# An antibody against a helical face of TopBP1

A glutamine on one helix of DNA topoisomerase 2-binding protein 1 (TopBP1) sits at the heart of this site, offering both its side chain and its backbone to an antibody Fv. Around it lie acidic side chains, a histidine and exposed leucines.

Target sequence: GPLGSEAQSEKEEAPKPLHKVVVCVSKKLSKKQSELNGIAASLGADYRWSFDETVTHFIYQGRPNDTNREYKSVKERGVHIVSEHWLLDCAQECKHLPESLYPHTYNPK

Starting antibody: VH: QVQLVQSGAEVKKPGSSVKVSCKASGGTFSISAISWVRQAPGQGLEWMGGISSYYKTINYAQKFQGRVTITADESTSTAYMELSSLRSEDTAVYYCARFIIYLGLATFWGQGTLVTVSS VL: DIQMTQSPSSLSASVGDRVTITCRASQSINERLNWYQQKPGKAPKLLIYAAVYLQSGVPSRFSGSGSGTDFTLTISSLQPEDFATYYCQQVFSSPRTFGQGTKVEIK

Predicted structure:
Amino acid sequence: GPLGSEAQSEKEEAPKPLHKVVVCVSKKLSKKQSELNGIAASLGADYRWSFDETVTHFIYQGRPNDTNREYKSVKERGVHIVSEHWLLDCAQECKHLPESLYPHTYNPK
Amino acid sequence: QVQLVQSGAEVKKPGSSVKVSCKASGGTFSISAISWVRQAPGQGLEWMGGISSYYKTINYAQKFQGRVTITADESTSTAYMELSSLRSEDTAVYYCARFIIYLGLATFWGQGTLVTVSS
Amino acid sequence: DIQMTQSPSSLSASVGDRVTITCRASQSINERLNWYQQKPGKAPKLLIYAAVYLQSGVPSRFSGSGSGTDFTLTISSLQPEDFATYYCQQVFSSPRTFGQGTKVEIK
């Protein structure tokens, strides 16, 4: 049927999928930091180049008992630690997907 | 809103090829993944393969390896599936679907393209 | 390839019935299973992802459960619009195989 002008207006005013999210990409993923921060920003998230107390989501890839100093410090804070695939899938779907489905230890082929 | 529009129905002879197009509108095509799924009459869904624009990867089900070619043209936001050496058992409705690779969610589907292969 | 076996292949039910469909994988796929609904002449529609998560816009009478090899889709109170064929799909490894489908018919 004909277009619904009210729906189009609400879409422009709706919160972006990751509003209130603050991402920090691990320095272990340094080659990808700029790209991943840009993707996060496109979804309404803020980002930090270094981990601090404002971060809600830390993007990391590693083993469960990884000895990386940054990772150990972040793990003590109890923030979400998710693989980069969480961010990429959220962008693909324009949707806040469940973090528990993207453990930083999972390494898809 | 994402929409996927496929090319129209085709009737083909055995041994020939068919190329089905899938034009996407809405969303960001550069980070999209498109899969192809077919369904023979009265049968179930069969995954054929997919292409990811972000990862620059193409995967095919082994059954179709060597006969199927999946491509994408970002400038027109169109994915293509070409199936060669057609047989009567390739008669099916061919769907494209936009999916996320990691979770495999196919949330947007094309309307389907009937390909009939008559001997 | 991972084979996905659905049970039953078809069933007849009345509006209001509780319907249970099972899907069994030939090897563990963890929770990486999706459920789709398909009506005649239409493309499939995603219902459940990662075994238990309800897709946006899908009625709460649909639910999923299971992990490893055994999975269940439940419709708590069947409605007229639920008469369709249901497919599970594993997304653990390529090829991302579907079950053979379960047709739910009106009694």
């Amino acid at each position: 049927g004909p277009l619904g002008s009210e729906a189009q207006s609400e879409k422009e005013e709706a919160p972006k999928p990751l509003h209130k999210v603050v991402v920090c990409v691990s320095k272990k993923l340094s080659k990808k930091q700029s790209e991943l921060n840009g993707i996060a920003a496109s979804l309404g998230a803020d980002y930090r180049w270094s981990f601090d107390e404002t971060v809600t989501h830390f993007i990391y890839q590693g083993r469960p008992n990884d000895t990386n100093r940054e990772y150990k410090s972040v793990k003590e804070r109890g923030v979400h630690i998710v693989s980069e695939h969480w961010l990429l899938d959220c962008a693909q779907e324009c949707k806040h997907l469940p973090e528990s489905l993207y453990p930083h230890t999972y390494n898809p082929k | 809103q994402v929409q996927l529009v496929q090319s129209g129905a085709e009737v083909k002879k055995p041994g020939s090829s068919v190329k089905v197009s899938c034009k996407a509108s809405g969303g960001t095509f550069s980070i999209s993944a498109i899969s192809w799924v077919r369904q023979a009459p009265g049968q179930g869904l069969e995954w054929m393969g997919g292409i990811s624009s972000y990862y620059k990867t193409i995967n095919y089900a082994q059954k179709f390896q060597g006969r199927v070619t999946i491509t994408a043209d970002e400038s027109t936001s169109t994915a293509y599936m070409e199936l060669s050496s057609l047989r009567s058992e390739d008669t099916a409705v061919y769907y494209c679907a936009r999916f996320i690779i990691y979770l495999g969610l196919a949330t947007f589907w094309g309307q389907g393209t009937l390909v009939t292969v008559s001997s | 390839d991972i084979q996905m076996t659905q049970s039953p292949s078809s069933l007849s039910a009345s509006v209001g019935d509780r319907v249970t469909i099972t899907c069994r994988a030939s090897q563990s796929i963890n929770e990486r299973l999706n459920w789709y609904q398909q009506k005649p002449g239409k493309a499939p529609k995603l219902l459940i992802y990662a075994a238990v998560y309800l897709q946006s816009g899908v009625p709460s009478r649909f639910s999923g459960s299971g992990s490893g090899t055994d999975f269940t889709l439940t419709i708590s109170s069947l409605q007229p619009e639920d008469f369709a064929t249901y497919y599970c799909q594993q997304v653990f490894s390529s090829p991302r195989t579907f079950g053979q489908g379960t047709k739910v018919e009106i009694k």

All structures and changes in binding here are computed predictions, not laboratory measurements. HC and LC mark the antibody's heavy and light chains, and residues with neither label belong to the target. Numbering is sequential along each chain.

The glutamine is Gln92. At the start, HC Arg98 and HC Phe99 hydrogen-bond to it, while HC Ile100 lies against Asp89, Gln92 and Glu93. CDR-H2 covers Glu35, His85 and Leu88, and the light chain meets Pro98 and Leu101. Each trial is made on, and compared with, the working design, the best one so far.

## The tip of CDR-H3 and the rim of the site

Trial 1 makes HC L103F, at a leucine resting on the target's Leu101 and Tyr102. The variant is predicted to bind more weakly. No reliable pose emerges, so its contacts cannot be read, but a rigid ring may fit this hydrophobic patch less well.

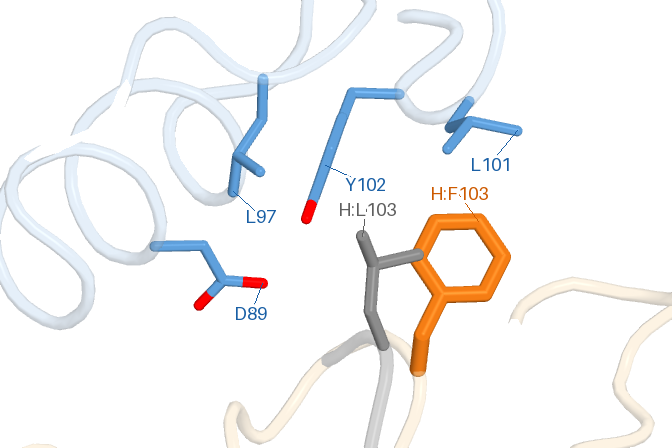
HC L103F near the target's Asp89, Leu97, Leu101 and Tyr102, with the old side chain gray, the new one orange and target residues blue. These views use one predicted model apiece and draw its polar contacts as dashes; the text follows the consensus of the predictions, so the two can differ.

Trial 2, HC A33G, removes a CDR-H1 methyl group that only grazes Gln92. Predicted binding is essentially unchanged. Glycine is just as marginal a contact, suggesting that the methyl contributes little, and the alanine stays.

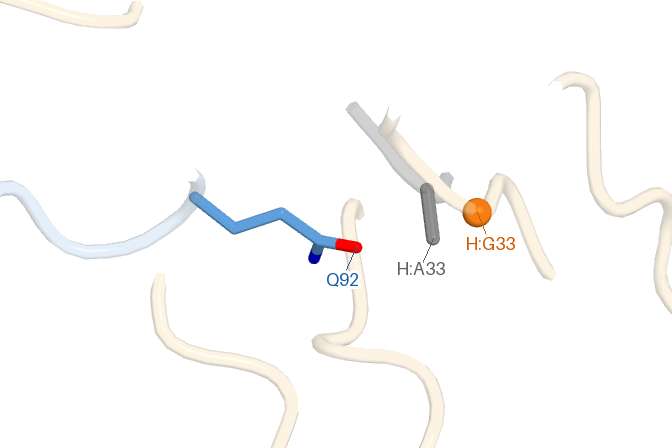
HC A33G beside the target's Gln92.

In trial 3, LC S94Y replaces a CDR-L3 serine that has no stable contact with the target. The predicted effect is positive, and the mutation enters the working design. The tyrosine merely brushes Lys109, while HC Leu105 now leans on Glu93. With so little direct contact, the benefit may come from how the neighboring loops settle.

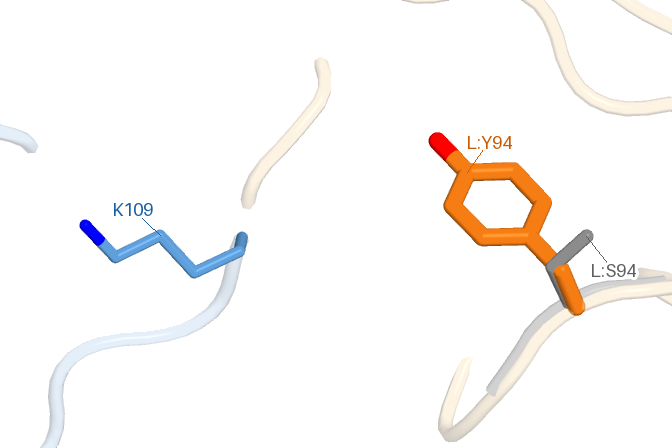
LC S94Y with the target's Lys109.

## The base of CDR-H3 and its light-chain neighbor

Trial 4 combines HC T107S + LC V91G. The threonine hydrogen-bonds to Glu93, and the valine makes no lasting target contact. This pair is predicted to bind much more tightly, and both mutations are carried forward.

Serine keeps the Glu93 bond, and glycine stays clear of the target. The backbone of HC Ile101 gains hydrogen bonds to Asp89 and Gln92, while that of HC Phe99 loses its bond to Gln92. Smaller side chains may let CDR-H3 seat itself better against the helix, though neither mutation can be credited alone. From here on, the working design also bonds to Asp89 through the backbones of HC Tyr102 and HC Leu103.

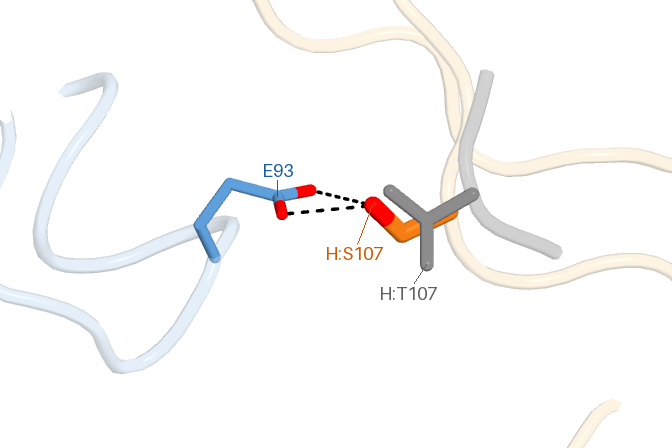
HC T107S next to the target's Glu93.

## CDR-H2 and CDR-H3 along the helices

Trial 5 is HC Y54K, at a CDR-H2 tyrosine that lies across Glu35 and Leu88. The model predicts weaker binding. Lysine might be expected to pair with Glu35, but it only skims Leu88, and HC Ile101 loses its backbone bonds. A broad ring probably covers this surface better than a flexible, charged chain.

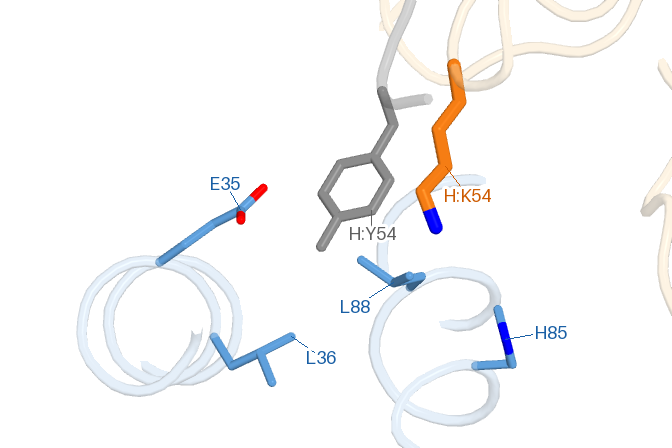
HC Y54K among the target's Glu35, Leu36, His85 and Leu88.

Trial 6 pairs HC Y54V + HC Y102R. The first tyrosine touches Glu35 and Leu88, and the second nestles among the target's His85, Tyr102 and Tyr106. The predicted effect is strongly negative. The complex has no trustworthy pose, and although losing both rings is a plausible cause, their shares cannot be separated.

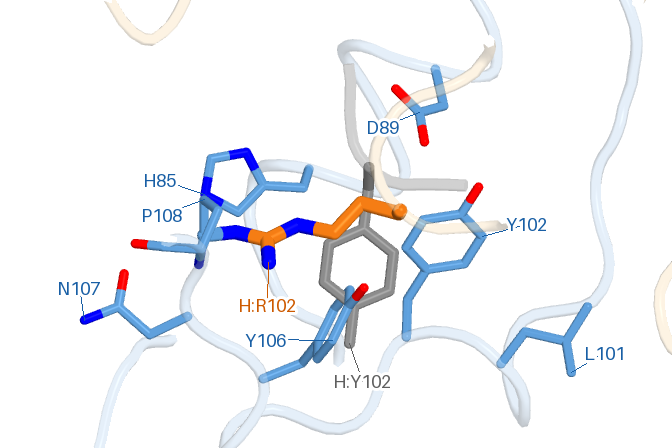
HC Y102R with the target's His85, Asp89, Tyr102 and Tyr106.

With HC L103V, trial 7 shortens the leucine that touches the target's Leu101 and Tyr102 and bonds through its backbone to Asp89. This design is expected to bind more weakly. Valine retains only the contact with the target's Tyr102, and HC Ile101 also loses its backbone bonds. Taken with trial 1, this suggests that shape matters as well as hydrophobicity: valine is too short, and phenylalanine perhaps too bulky.

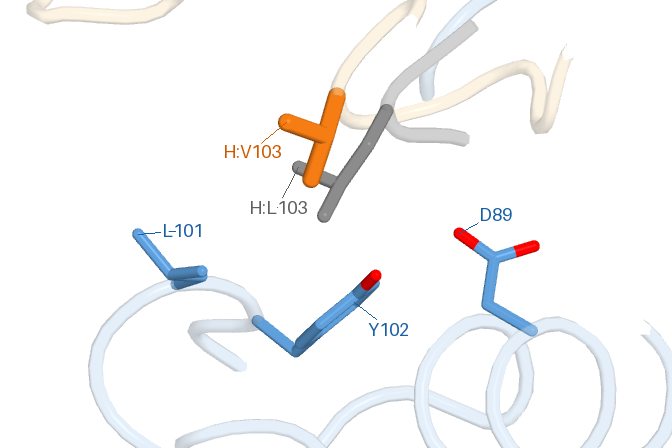
HC L103V facing the target's Asp89, Leu101 and Tyr102.

Trial 8 makes HC F99H + HC I101L. The phenylalanine hardly meets Gln92, whereas the isoleucine presses on Leu88 and Gln92 and bonds through its backbone to Asp89 and Gln92. Together they have a negative predicted effect. Histidine remains peripheral, and leucine only grazes His85 and Pro108. The loop's backbone bonds to Asp89 disappear, and a new salt bridge from HC Arg98 to Glu93 apparently does not compensate. Either mutation could have unseated the loop.

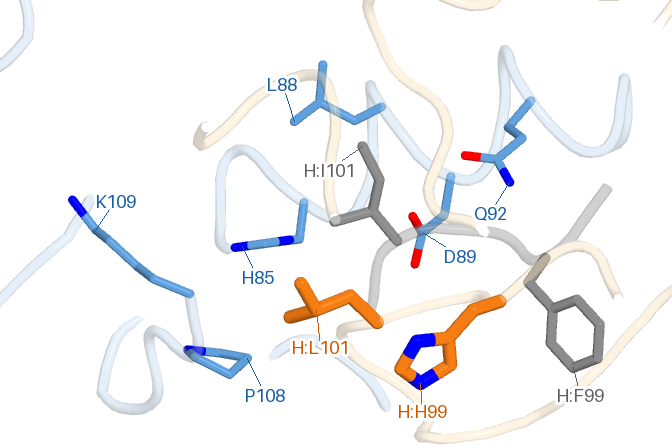
HC F99H + HC I101L near the target's His85, Leu88, Asp89 and Gln92.

In trial 9, HC Y54I + LC Y49S replaces the ring on Glu35 and Leu88 along with a framework ring on Leu97. Predicted binding is far weaker. Isoleucine touches Leu88 and Gln92 but not Glu35, serine has no consistent partner, and the whole pose shifts. The tyrosines may brace opposite sides of the site, though this trial cannot say which matters more.

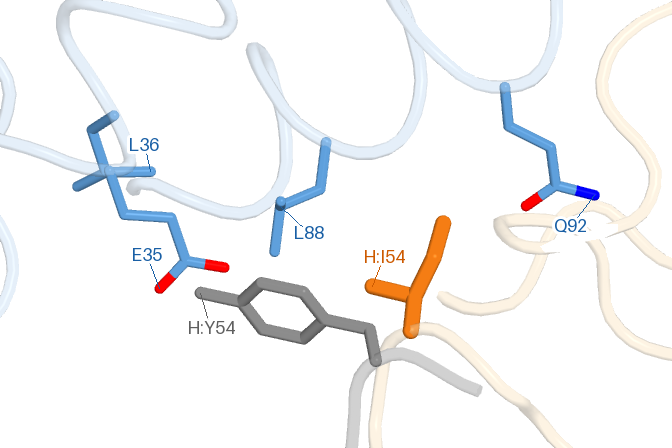
HC Y54I with the target's Glu35, Leu36, Leu88 and Gln92.

Trial 10, HC Y102Q, changes the ring that sits among the target's His85, Tyr102 and Tyr106, with its backbone bonded to Asp89. The variant is predicted to bind more weakly. Glutamine reaches the same side chains, but the Asp89 bond goes, as do the backbone bonds of HC Ile101. A flat ring among other rings probably steadies the loop better than a slender amide.

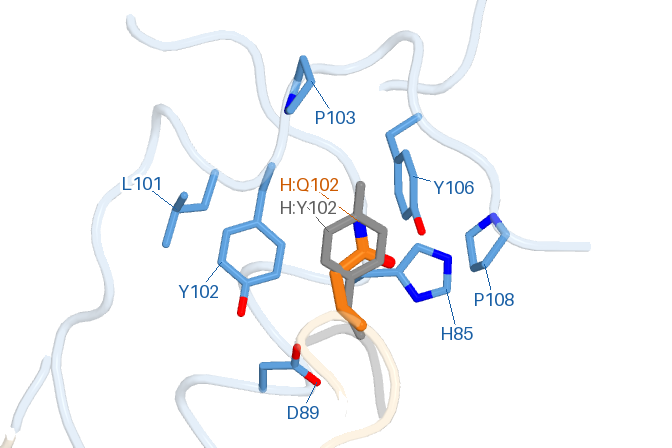
HC Y102Q among the target's His85, Asp89, Tyr102 and Tyr106.

## CDR-H3 from end to end

Trial 11 introduces HC S107N at the serine that hydrogen-bonds to Glu93. The predicted effect is large and negative. Asparagine keeps that bond and even adds packing against Glu93, yet HC Ile100 loses Gln92 and HC Ile101 loses its bond to Asp89. The larger side chain may displace the loop, which fits the presence of serine in the working design.

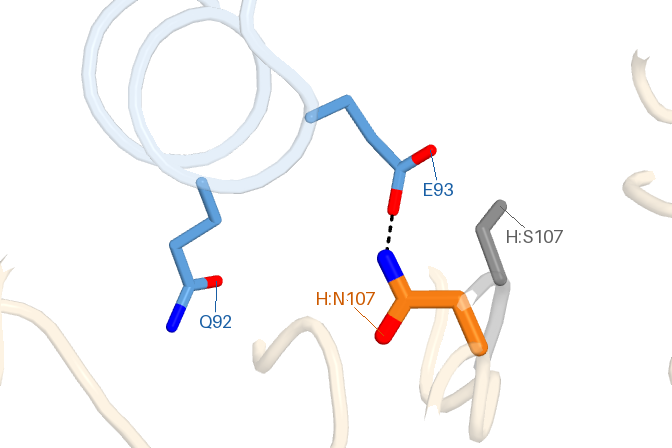
HC S107N beside the target's Gln92 and Glu93.

In trial 12, HC L105A trims a leucine that lies against Glu93. Weaker binding is predicted. Alanine no longer holds a target contact, and HC Ile100 comes away from Gln92. Even a charged glutamate has a nonpolar stem, which leucine is probably long enough to cover.

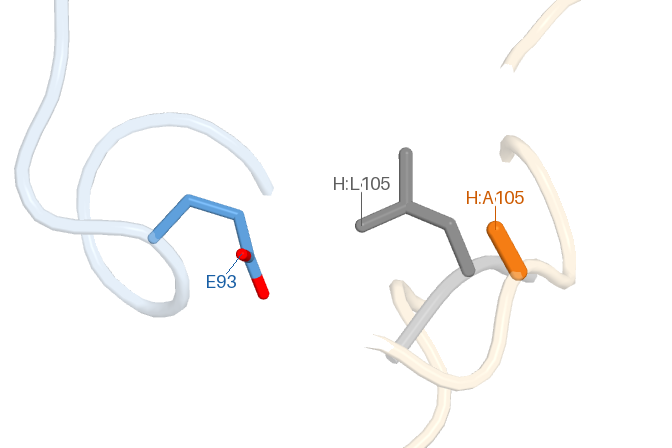
HC L105A with the target's Glu93.

Trial 13 tests HC Y102E, again at the ring surrounded by the target's His85, Tyr102 and Tyr106. This variant is predicted to bind much more weakly. Glutamate makes plenty of contacts, including a hydrogen bond to His85, but it also lies against Asp89, and the backbone bonds from HC positions 101 to 103 to that aspartate vanish. Repulsion between like charges could explain why it fares worse than the similarly shaped glutamine.

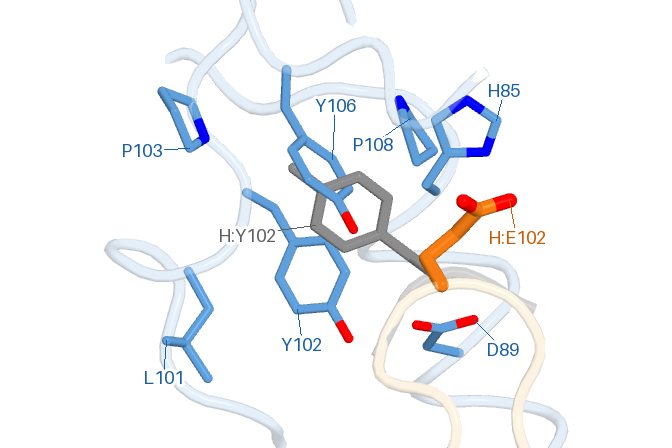
HC Y102E near the target's His85, Asp89, Tyr102 and Tyr106.

Trial 14 joins HC F99H + HC Y102F, altering the ring that grazes Gln92 and the ring beside the target's His85, Tyr102 and Tyr106. The predicted effect is negative. The new phenylalanine preserves that packing and reaches Pro108, while the histidine's backbone bonds to Gln92. However, HC positions 101 and 102 lose their bonds to Asp89. Because HC F99H is also present, the result does not show that the tyrosine's hydroxyl is needed.

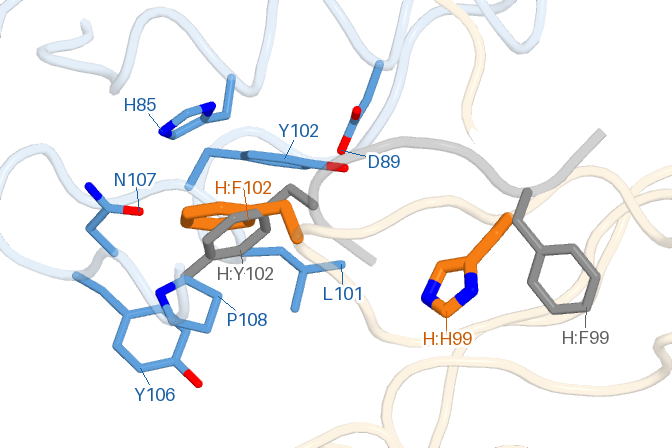
HC F99H + HC Y102F with the target's His85, Asp89, Tyr102 and Tyr106.

Trial 15 makes HC F99L alone, at the phenylalanine with only a glancing contact on Gln92. Binding is predicted to be much weaker. Leucine gains a backbone bond to Gln92, but HC Ile31 loses its hold on Ala91 and Gln92, and HC Tyr54 leaves Glu35. Direct contacts at position 99 do not explain so large a loss. The ring may instead support the antibody's loops from within.

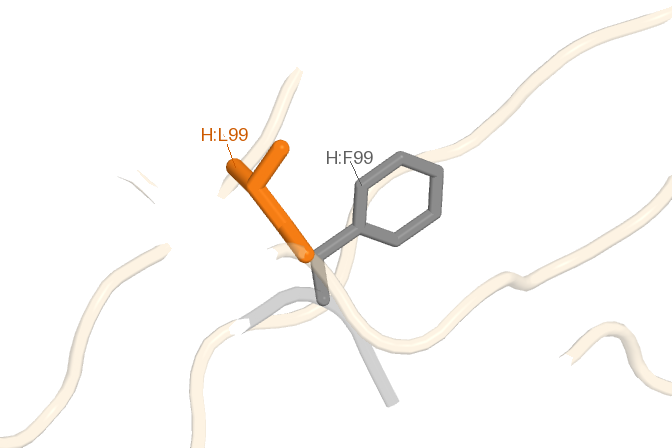
HC F99L, with no target residue close enough to be drawn.

## CDR-L1

Trial 16, LC E31Y, replaces a glutamate that has no persistent target contact. The design is predicted to bind more tightly and becomes the working design. The tyrosine rests on Leu101 and hydrogen-bonds to its backbone. It likely suits this spot because it offers both a ring for the nonpolar side chain and a hydroxyl for the exposed main chain.

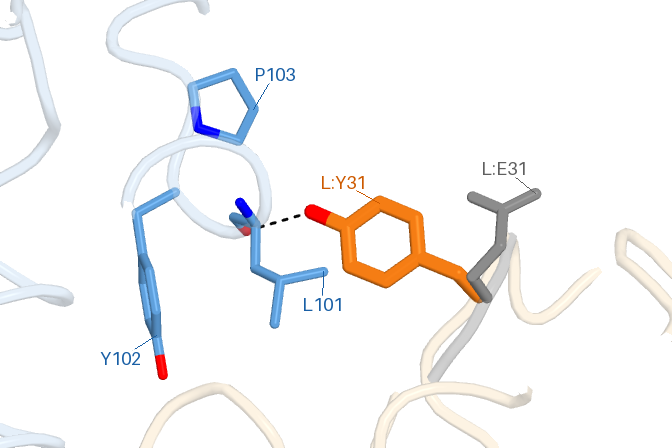
LC E31Y beside the target's Leu101, Tyr102 and Pro103.

Trial 17 combines HC F99I + LC Y31D, changing the phenylalanine at the edge of Gln92 and the tyrosine on Leu101. The predicted effect is strongly negative. Aspartate scarcely reaches Leu101, and although isoleucine makes a backbone bond to Gln92, HC Arg98 and HC Ile100 both lose that residue. Trials 15 and 16 suggest that each mutation could contribute.

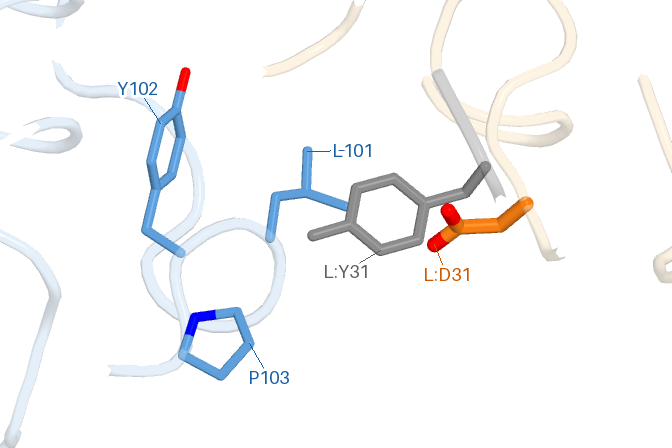
LC Y31D near the target's Leu101, Tyr102 and Pro103.

## The whole interface

The best design is the one from trial 16, carrying HC T107S + LC E31Y + LC V91G + LC S94Y. It is predicted to bind much more tightly than the starting antibody, and its interface is modelled with confidence.

Final antibody: VH: QVQLVQSGAEVKKPGSSVKVSCKASGGTFSISAISWVRQAPGQGLEWMGGISSYYKTINYAQKFQGRVTITADESTSTAYMELSSLRSEDTAVYYCARFIIYLGLASFWGQGTLVTVSS VL: DIQMTQSPSSLSASVGDRVTITCRASQSINYRLNWYQQKPGKAPKLLIYAAVYLQSGVPSRFSGSGSGTDFTLTISSLQPEDFATYYCQQGFSYPRTFGQGTKVEIK

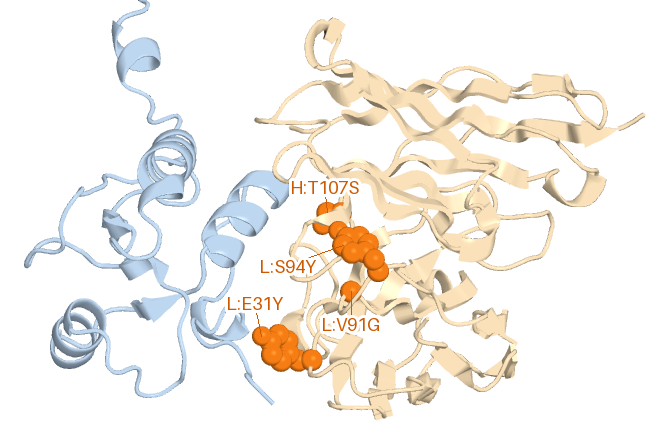
The final complex, with the target pale blue, the antibody pale orange and side chains that differ from the start shown as orange spheres.

The predictions favor a CDR-H3 seated closely against Asp89, Gln92 and Glu93, with the backbone of HC positions 101 to 103 bonded to Asp89. Around that core, they favor tyrosine at HC 102 among the target's rings, leucine at HC 103 on the target's Leu101 and Tyr102, and leucine at HC 105 and a small serine at HC 107 by Glu93. Phenylalanine is preferred at HC 99 despite its slight contact. HC Arg98 and HC Ile100 also hold Gln92 but are never varied, and HC Ile101 is changed only in a pair.

At the edges, the predictions favor tyrosines: HC 54 over Glu35 and Leu88, LC 31 on Leu101 and, for less clear reasons, LC 94. Glycine at LC 91 and tyrosine at LC 49 are supported only by paired mutations. The changes to avoid are an acid next to Asp89, a bulkier side chain at HC 107, a different shape at HC 103, and the exchange of these rings for smaller or charged side chains.